Engineer: The target is small ribosomal subunit protein uS17 from Leptospirillum: MSNNPSEVTSSKKIATLQGIVVSNKMMKTVVVEVRRRVLHPLYHKVVSKRSRIKAHTEEQIDIGTEVQLMSTRPISKDKSFKVIKIVSKPKLAESNLGR

The starting nanobody, numbered sequentially along its chain, is: QVQLVESGGGLVQAGGSLRLSCAASGRTDSIVMMGWFRQAPGKEREIVGAIFSSDGTTYYADSVRGRVTISRDYAQNTVYLQMNSLKPEDTAVYYCAAIAVRPNDDSPYYSYSYYWGQGTQVTVSS

The predicted pose of the binder on its target:
Amino acid sequence: MSNNPSEVTSSKKIATLQGIVVSNKMMKTVVVEVRRRVLHPLYHKVVSKRSRIKAHTEEQIDIGTEVQLMSTRPISKDKSFKVIKIVSKPKLAESNLGR
Amino acid sequence: QVQLVESGGGLVQAGGSLRLSCAASGRTDSIVMMGWFRQAPGKEREIVGAIFSSDGTTYYADSVRGRVTISRDYAQNTVYLQMNSLKPEDTAVYYCAAIAVRPNDDSPYYSYSYYWGQGTQVTVSS
Repeated sequence: MSNNPSEVTSSKKIATLQGIVVSNKMMKTVVVEVRRRVLHPLYHKVVSKRSRIKAHTEEQIDIGTEVQLMSTRPISKDKSFKVIKIVSKPKLAESNLGR
Repeated sequence: QVQLVESGGGLVQAGGSLRLSCAASGRTDSIVMMGWFRQAPGKEREIVGAIFSSDGTTYYADSVRGRVTISRDYAQNTVYLQMNSLKPEDTAVYYCAAIAVRPNDDSPYYSYSYYWGQGTQVTVSS
């Protein structure tokens, strides 16, 4: 795993993903839309790729919540990630002071 | 940066209908979700519904399911919330919200920014 060229950085041993929750209707599972930038090998341009990933969670997480995912041992063929962090929530906090 | 302006709130009798509008301006090409949240007095803000830019699908909270419809006018960057069969418990301030992506210098993954309108009051009298 540590020498896989698809890993993000040498300072981290386990790949993490980040995206927003687009479905929370399943028990202990959320669907997360992940957007990432990749260098297109043919055109040498940065392009965006979009995917939807099922992730395990013990907590109820609202639609639109930004979460961080970590790979785990496969729970099933379709689910090998878990939610490890809630990065941000869709709320009007004092941090939105109109600047 | 995205600005959101809601309109269409007001006073309506139970059983009535209202249509809320939310016009988006600024960097609207970065928006990945638009939606509606509401907050009743003494309660936490809750989602009402959302529409996703990636596939146009919609989400509705169970409390309003079957009574509301979200639609989008692509030419005007406007999202509508049509509310029917209104009940007194629908009384709240309704907020338009948008989620936009931005580049993250520390990651190949995007970061997300949340934008909110100032809210529009909906009051349903019995």

Analyst: Every structure and outcome here is a computed prediction, with no lab measurement behind it.

Engineer: The first mutant pairs D55T in CDR2 with D105R in CDR3. D55 forms a salt bridge with target R52, while D105 only grazes target R37. Is it predicted to lose affinity?

Analyst: No, predicted affinity is preserved, and the parent sequence stays. T55 hardly reaches target R52, and R105 finds no steady partner. Binder S54 loses its hydrogen bond to target R52, while binder Y59 gains one to target N24. The salt bridge seems dispensable here, though compensation could hide its value.

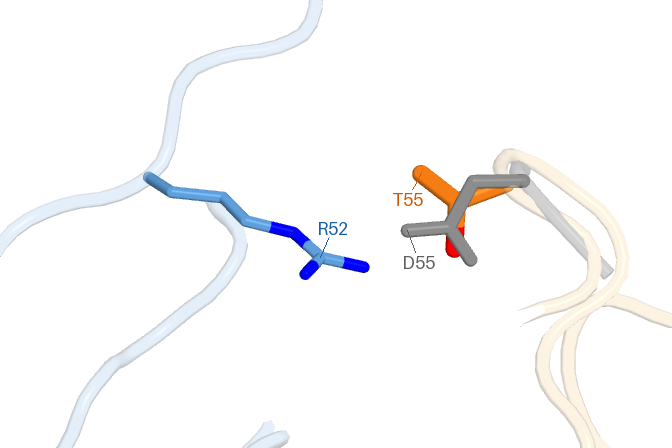
D55T beside target R52, with the old side chain gray, the new one orange and the target blue. In every panel, a dashed line is a polar contact in that particular model; the text counts only contacts that most of the models share.

Engineer: In CDR2, F52 rests against target V22 and I63. Briefly, what is the expected effect of F52I?

Analyst: It is expected to enhance binding, and this mutant becomes the parent sequence. I52 keeps the contact with target V22, and binder M33 takes over against target I63. A compact aliphatic side chain may suit this hydrophobic patch by leaving room for the methionine.

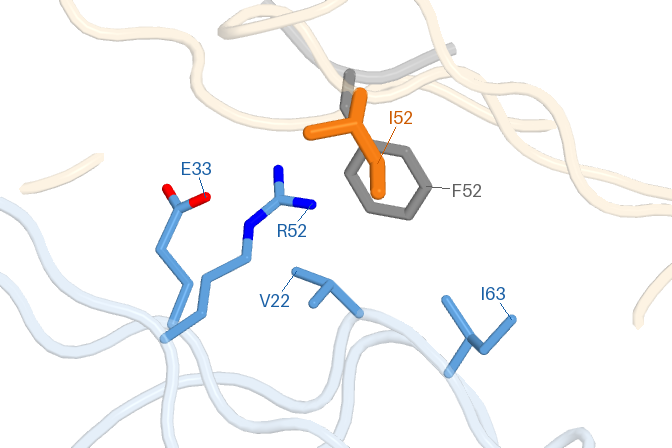
F52I with target V22, E33, R52 and I63.

Engineer: Tell me what A50L with Y114M does to affinity. A50, in CDR2, just brushes target I63. Y114, in CDR3, lies against target K89 and P90 and hydrogen bonds to S88 and the backbone of G64 and E66.

Analyst: Predicted affinity is about unchanged, so neither is kept. L50 packs against target I63, while M114 retains only P90. Binder M33 gains target I20, and binder Y112 adds hydrogen bonds involving target E33 and E66. These gains may offset the tyrosine's lost bonds.

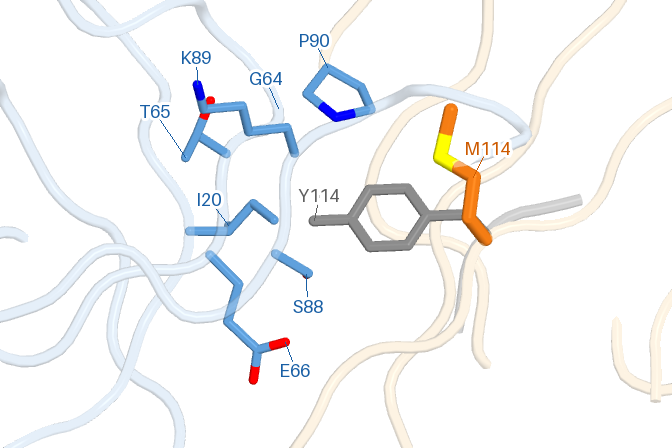
Y114M with target G64, E66, S88, K89 and P90.

Engineer: Y112 in CDR3 covers target G19, I20 and E66. Does the Y112N mutant lose affinity?

Analyst: Yes, it is predicted to, and the parent sequence stands. N112 still meets target I20 and E66 and hydrogen bonds to the latter, but leaves G19. Glycine exposes a flat stretch of strand, which a broad ring probably covers better than a small amide.

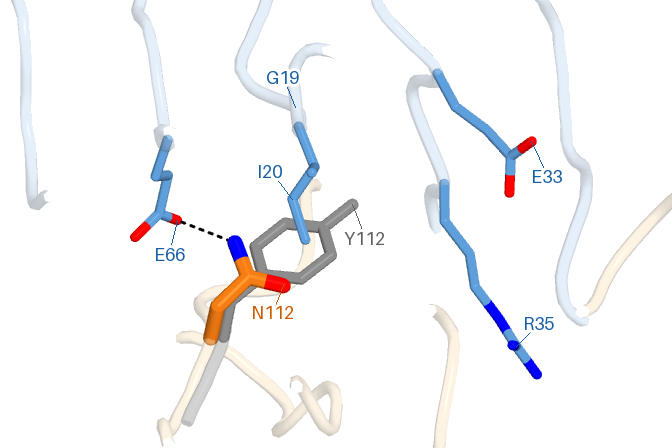
Y112N with target G19, I20 and E66.

Engineer: What effect should I expect from I99V? This CDR3 isoleucine touches target I20 and G64.

Analyst: Essentially none on predicted binding, and it isn't adopted. V99 gives up target G64 but holds I20. Valine is also branched and hydrophobic, which apparently suffices.

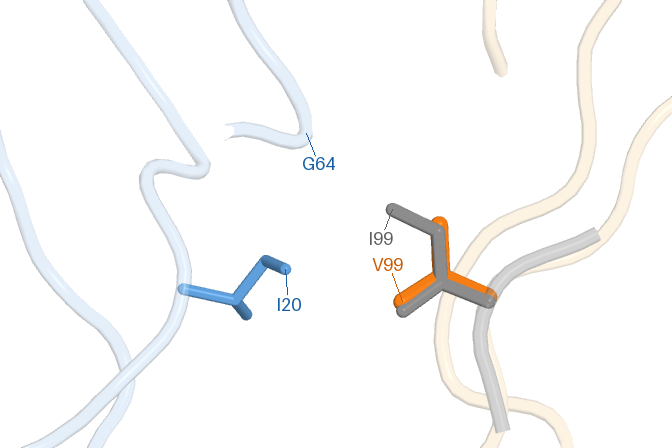
I99V with target I20 and G64.

Engineer: Y109 in CDR3 leans on target L17, V34 and R36. Tell me what Y109Q does to affinity.

Analyst: It leaves predicted affinity about where it is, so the tyrosine stays. Q109 trades that packing for a hydrogen bond to the backbone of target Q18, and binder S107 gains a backbone hydrogen bond with target R37. The ring does not appear essential.

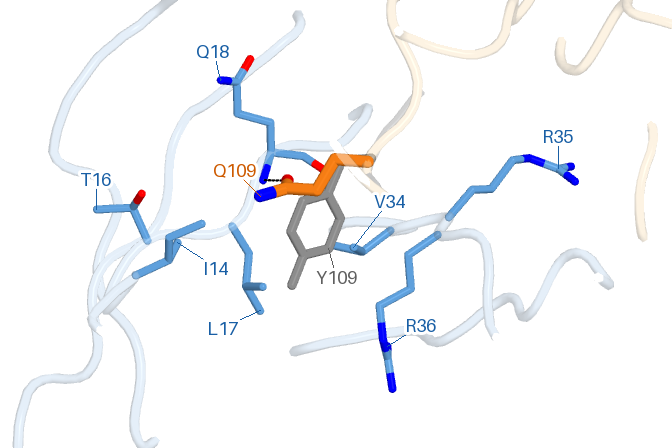
Y109Q with target L17, Q18, V34 and R36.

Engineer: S54 in CDR2 hydrogen bonds to target E33 and R52 and touches R50. Does S54E cost affinity?

Analyst: Yes, predicted affinity falls, and the mutation is dropped. E54 makes a salt bridge with target R50 but loses both of the serine's hydrogen bonds. A small hydroxyl can serve acidic and basic partners alike, whereas glutamate likely sits poorly near target E33.

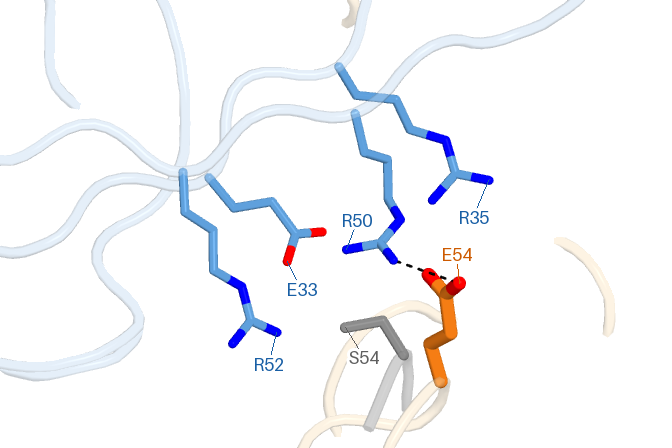
S54E with target E33, R35, R50 and R52.

Engineer: In the parent sequence, S107 of CDR3 has no steady contact with the target. What is the expected effect of S107W?

Analyst: It is expected to strengthen binding, and it joins F52I in the parent sequence. W107 lies against target R37, V38 and V46, so the indole plausibly buries previously unused surface. The loop also adjusts: binder V101 meets target R35, binder P108 meets target R37, and binder Y109 exchanges its packing for a backbone hydrogen bond with that same arginine.

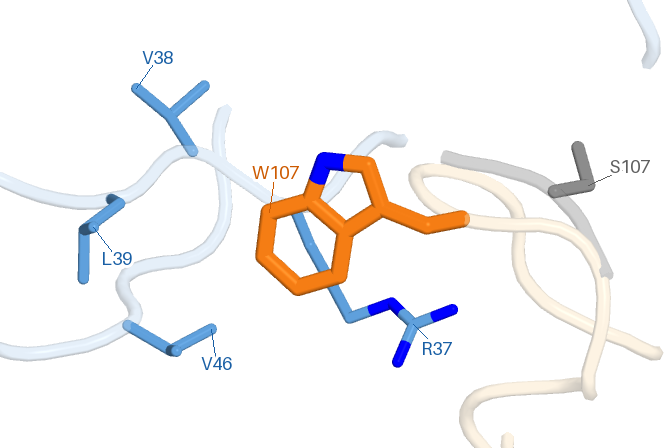
S107W with target R37, V38, L39 and V46.

Engineer: Tell me what D55Y with Y110W does to affinity. D55 has its salt bridge to target R52, and Y110 in CDR3 lies along target R35, R36 and R37.

Analyst: The pair lowers predicted affinity sharply, and both are discarded. Y55 scarcely contacts target R52, while W110 meets the same arginines as the tyrosine. Since the earlier D55T mutant tolerates losing the salt bridge, bulk at either position is a reasonable suspect, but neither mutation can be blamed individually.

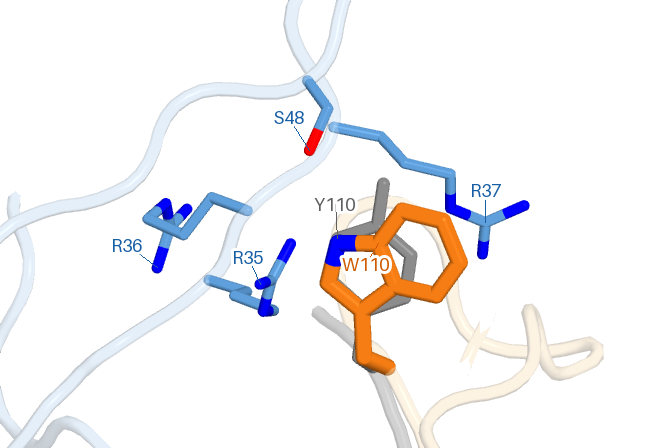
Y110W with target R35, R36, R37 and S48.

Engineer: Take Y110H alone, replacing that same tyrosine along the target's arginines. Does this mutant lose affinity?

Analyst: Yes, the predicted loss is large, so Y110 remains. H110 still meets target R35, R36 and R37, and even hydrogen bonds to S48. However, binder V101 loses target R35, and binder P103 and P108 lose their packing on target R37. Tyrosine's particular size and shape may brace the surrounding loop.

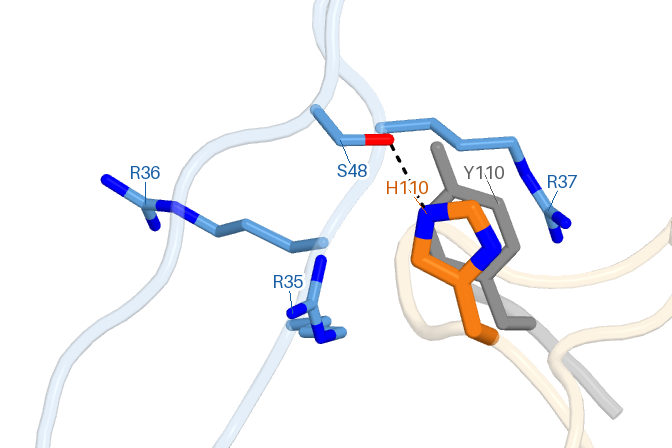
Y110H with target R35, R36, R37 and S48.

Engineer: Back at binder I99, against target I20 and G64, what is the expected effect of I99M?

Analyst: It is expected to diminish binding, and the parent sequence is retained. M99 touches the same residues, so the contacts don't explain the drop. Given that valine is tolerated, the site may prefer a rigid, beta-branched side chain to a long, flexible one.

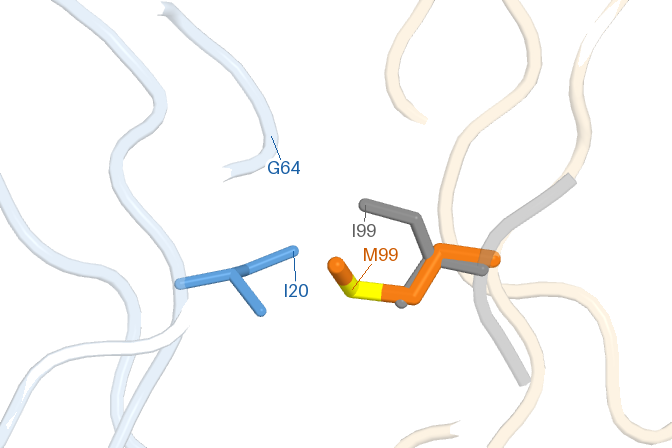
I99M with target I20 and G64.

Engineer: Tell me what T57S with Y59V does to affinity. Both are in CDR2, where T57 has no stable partner and Y59 touches target I63.

Analyst: Predicted affinity is much the same, and neither carries forward. S57 only skims target R52, and V59 keeps I63. Binder Y114 gains packing on target G64 but loses its bond to S88. A smaller hydrophobic group seems adequate at position 59 in this setting.

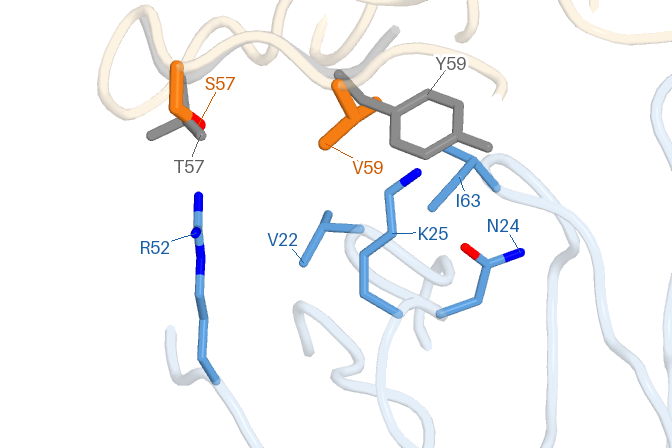
Y59V and T57S with target V22, K25, R52 and I63.

Engineer: In CDR3, V101 touches target R35, while Y114 packs against target K89 and P90 and bonds to S88 and the backbone of G64 and E66. Does V101A with Y114E lose affinity?

Analyst: No, it gains predicted affinity, and both enter the parent sequence. The nanobody shifts on the target. A101 nearly lets go of target R35, while E114 lies against target P90 and K91 and hydrogen bonds to the backbone of K91 and L92. In CDR1, the backbones of D29 and I31 now bond to target R35, and V32 meets target I20. Binder M33, F37 and S54 lose target V22, P90 and R50, respectively. The new seating may explain the gain, but neither mutation is tested alone.

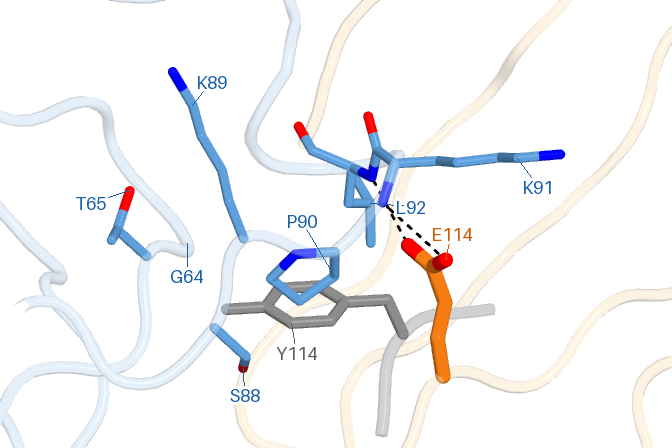
Y114E with target G64, S88, K89, P90, K91 and L92.

Engineer: What is the expected effect of Y110P with Y112R? Y110 lines target R35, R36 and R37 and now bonds to S48, while Y112 covers target G19, I20 and E66.

Analyst: Much weaker binding is expected, so both tyrosines stay. P110 has no lasting contact. R112 leaves target G19, though it gains a salt bridge to E66, a hydrogen bond to S88 and contact with P90. Binder N104 and W107 lose their contacts with target R37, and the CDR1 backbone bonds to target R50. Proline may disrupt the loop, although either mutation could contribute, since both positions also suffer when changed singly.

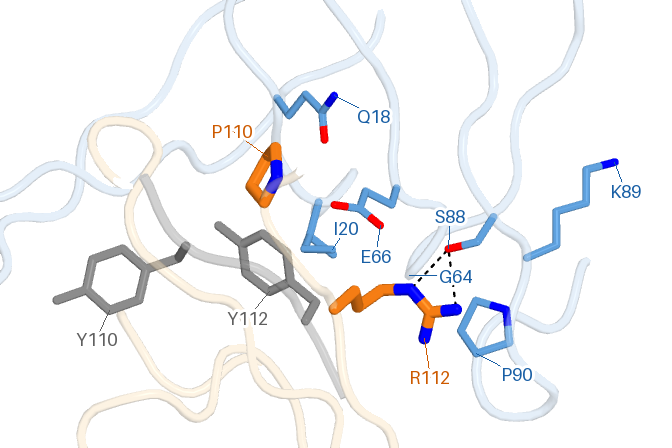
Y112R and Y110P with target Q18, I20, E66, S88 and P90.

Engineer: A98, at the base of CDR3, lightly brushes target L92. Tell me what A98V does to affinity.

Analyst: It lowers predicted affinity greatly and is not kept. The complex can't be modelled with confidence, so there are no reliable new contacts to interpret. Valine might crowd the loop's base, but that is conjecture.

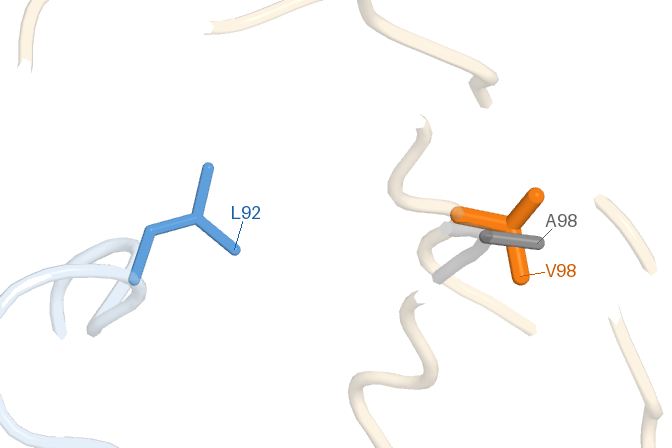
A98V beside target L92.

Engineer: Binder I52 rests on target V22. Does the reversion I52F lose affinity?

Analyst: Yes, it is predicted to lose a great deal, and isoleucine stays. F52 reaches target I63 again, but binder M33 loses that contact, binder I99 loses target G64, and binder I31 loses its backbone bond to target R35. As with F52I, this suggests that the ring displaces useful neighbours.

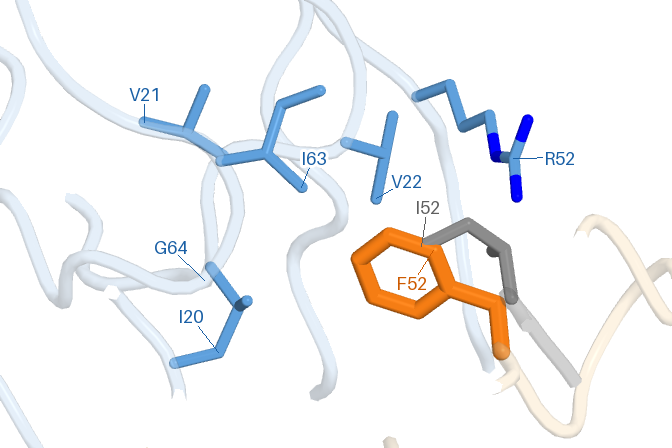
I52F with target I20, V22, R52, I63 and G64.

Engineer: Which design comes out best overall?

Analyst: The one carrying F52I, V101A, S107W and Y114E. It is predicted to bind far better than the start, with a confidently modelled interface. Its sequence is: QVQLVESGGGLVQAGGSLRLSCAASGRTDSIVMMGWFRQAPGKEREIVGAIISSDGTTYYADSVRGRVTISRDYAQNTVYLQMNSLKPEDTAVYYCAAIAARPNDDWPYYSYSEYWGQGTQVTVSS

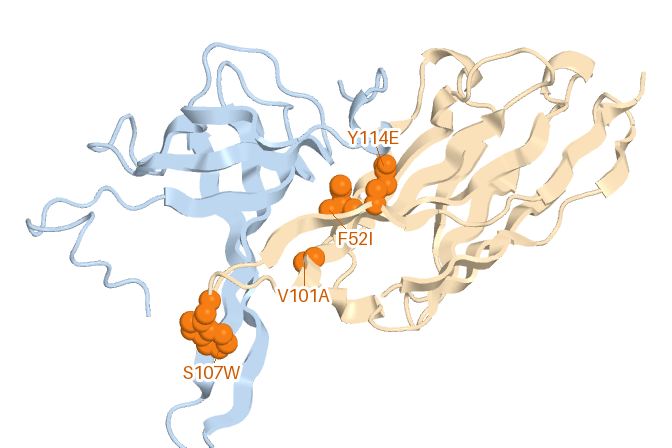
The final complex, with the target pale blue, the binder pale orange and side chains that differ from the start as orange spheres.

Engineer: What does this target want from a binder?

Analyst: The predictions favor a CDR3 that follows the target's R35 to R37 strand, with backbone hydrogen bonds to R37, tyrosine at binder 110 and tryptophan at 107 reaching target V46. They also favor tyrosine at binder 112, covering target G19 and I20.

Around target I20, V22 and I63, compact branched side chains do well: isoleucine at binder 52, and isoleucine or valine at 99. Serine at binder 54 suits target E33 and R52. Glutamate at binder 114, by the target's P90 to L92 stretch, is favored together with alanine at 101. Binder positions 55, 59 and 109 look more forgiving, at least for some substitutions in earlier parent sequences.

The predictions argue against phenylalanine at binder 52, valine at 98, methionine at 99, and replacing the tyrosines at 110 or 112. Although the target is rich in arginine and lysine, added charge is no sure gain: the mutants with new salt bridges at binder 54 and 112 both give up existing contacts and are predicted to bind less well.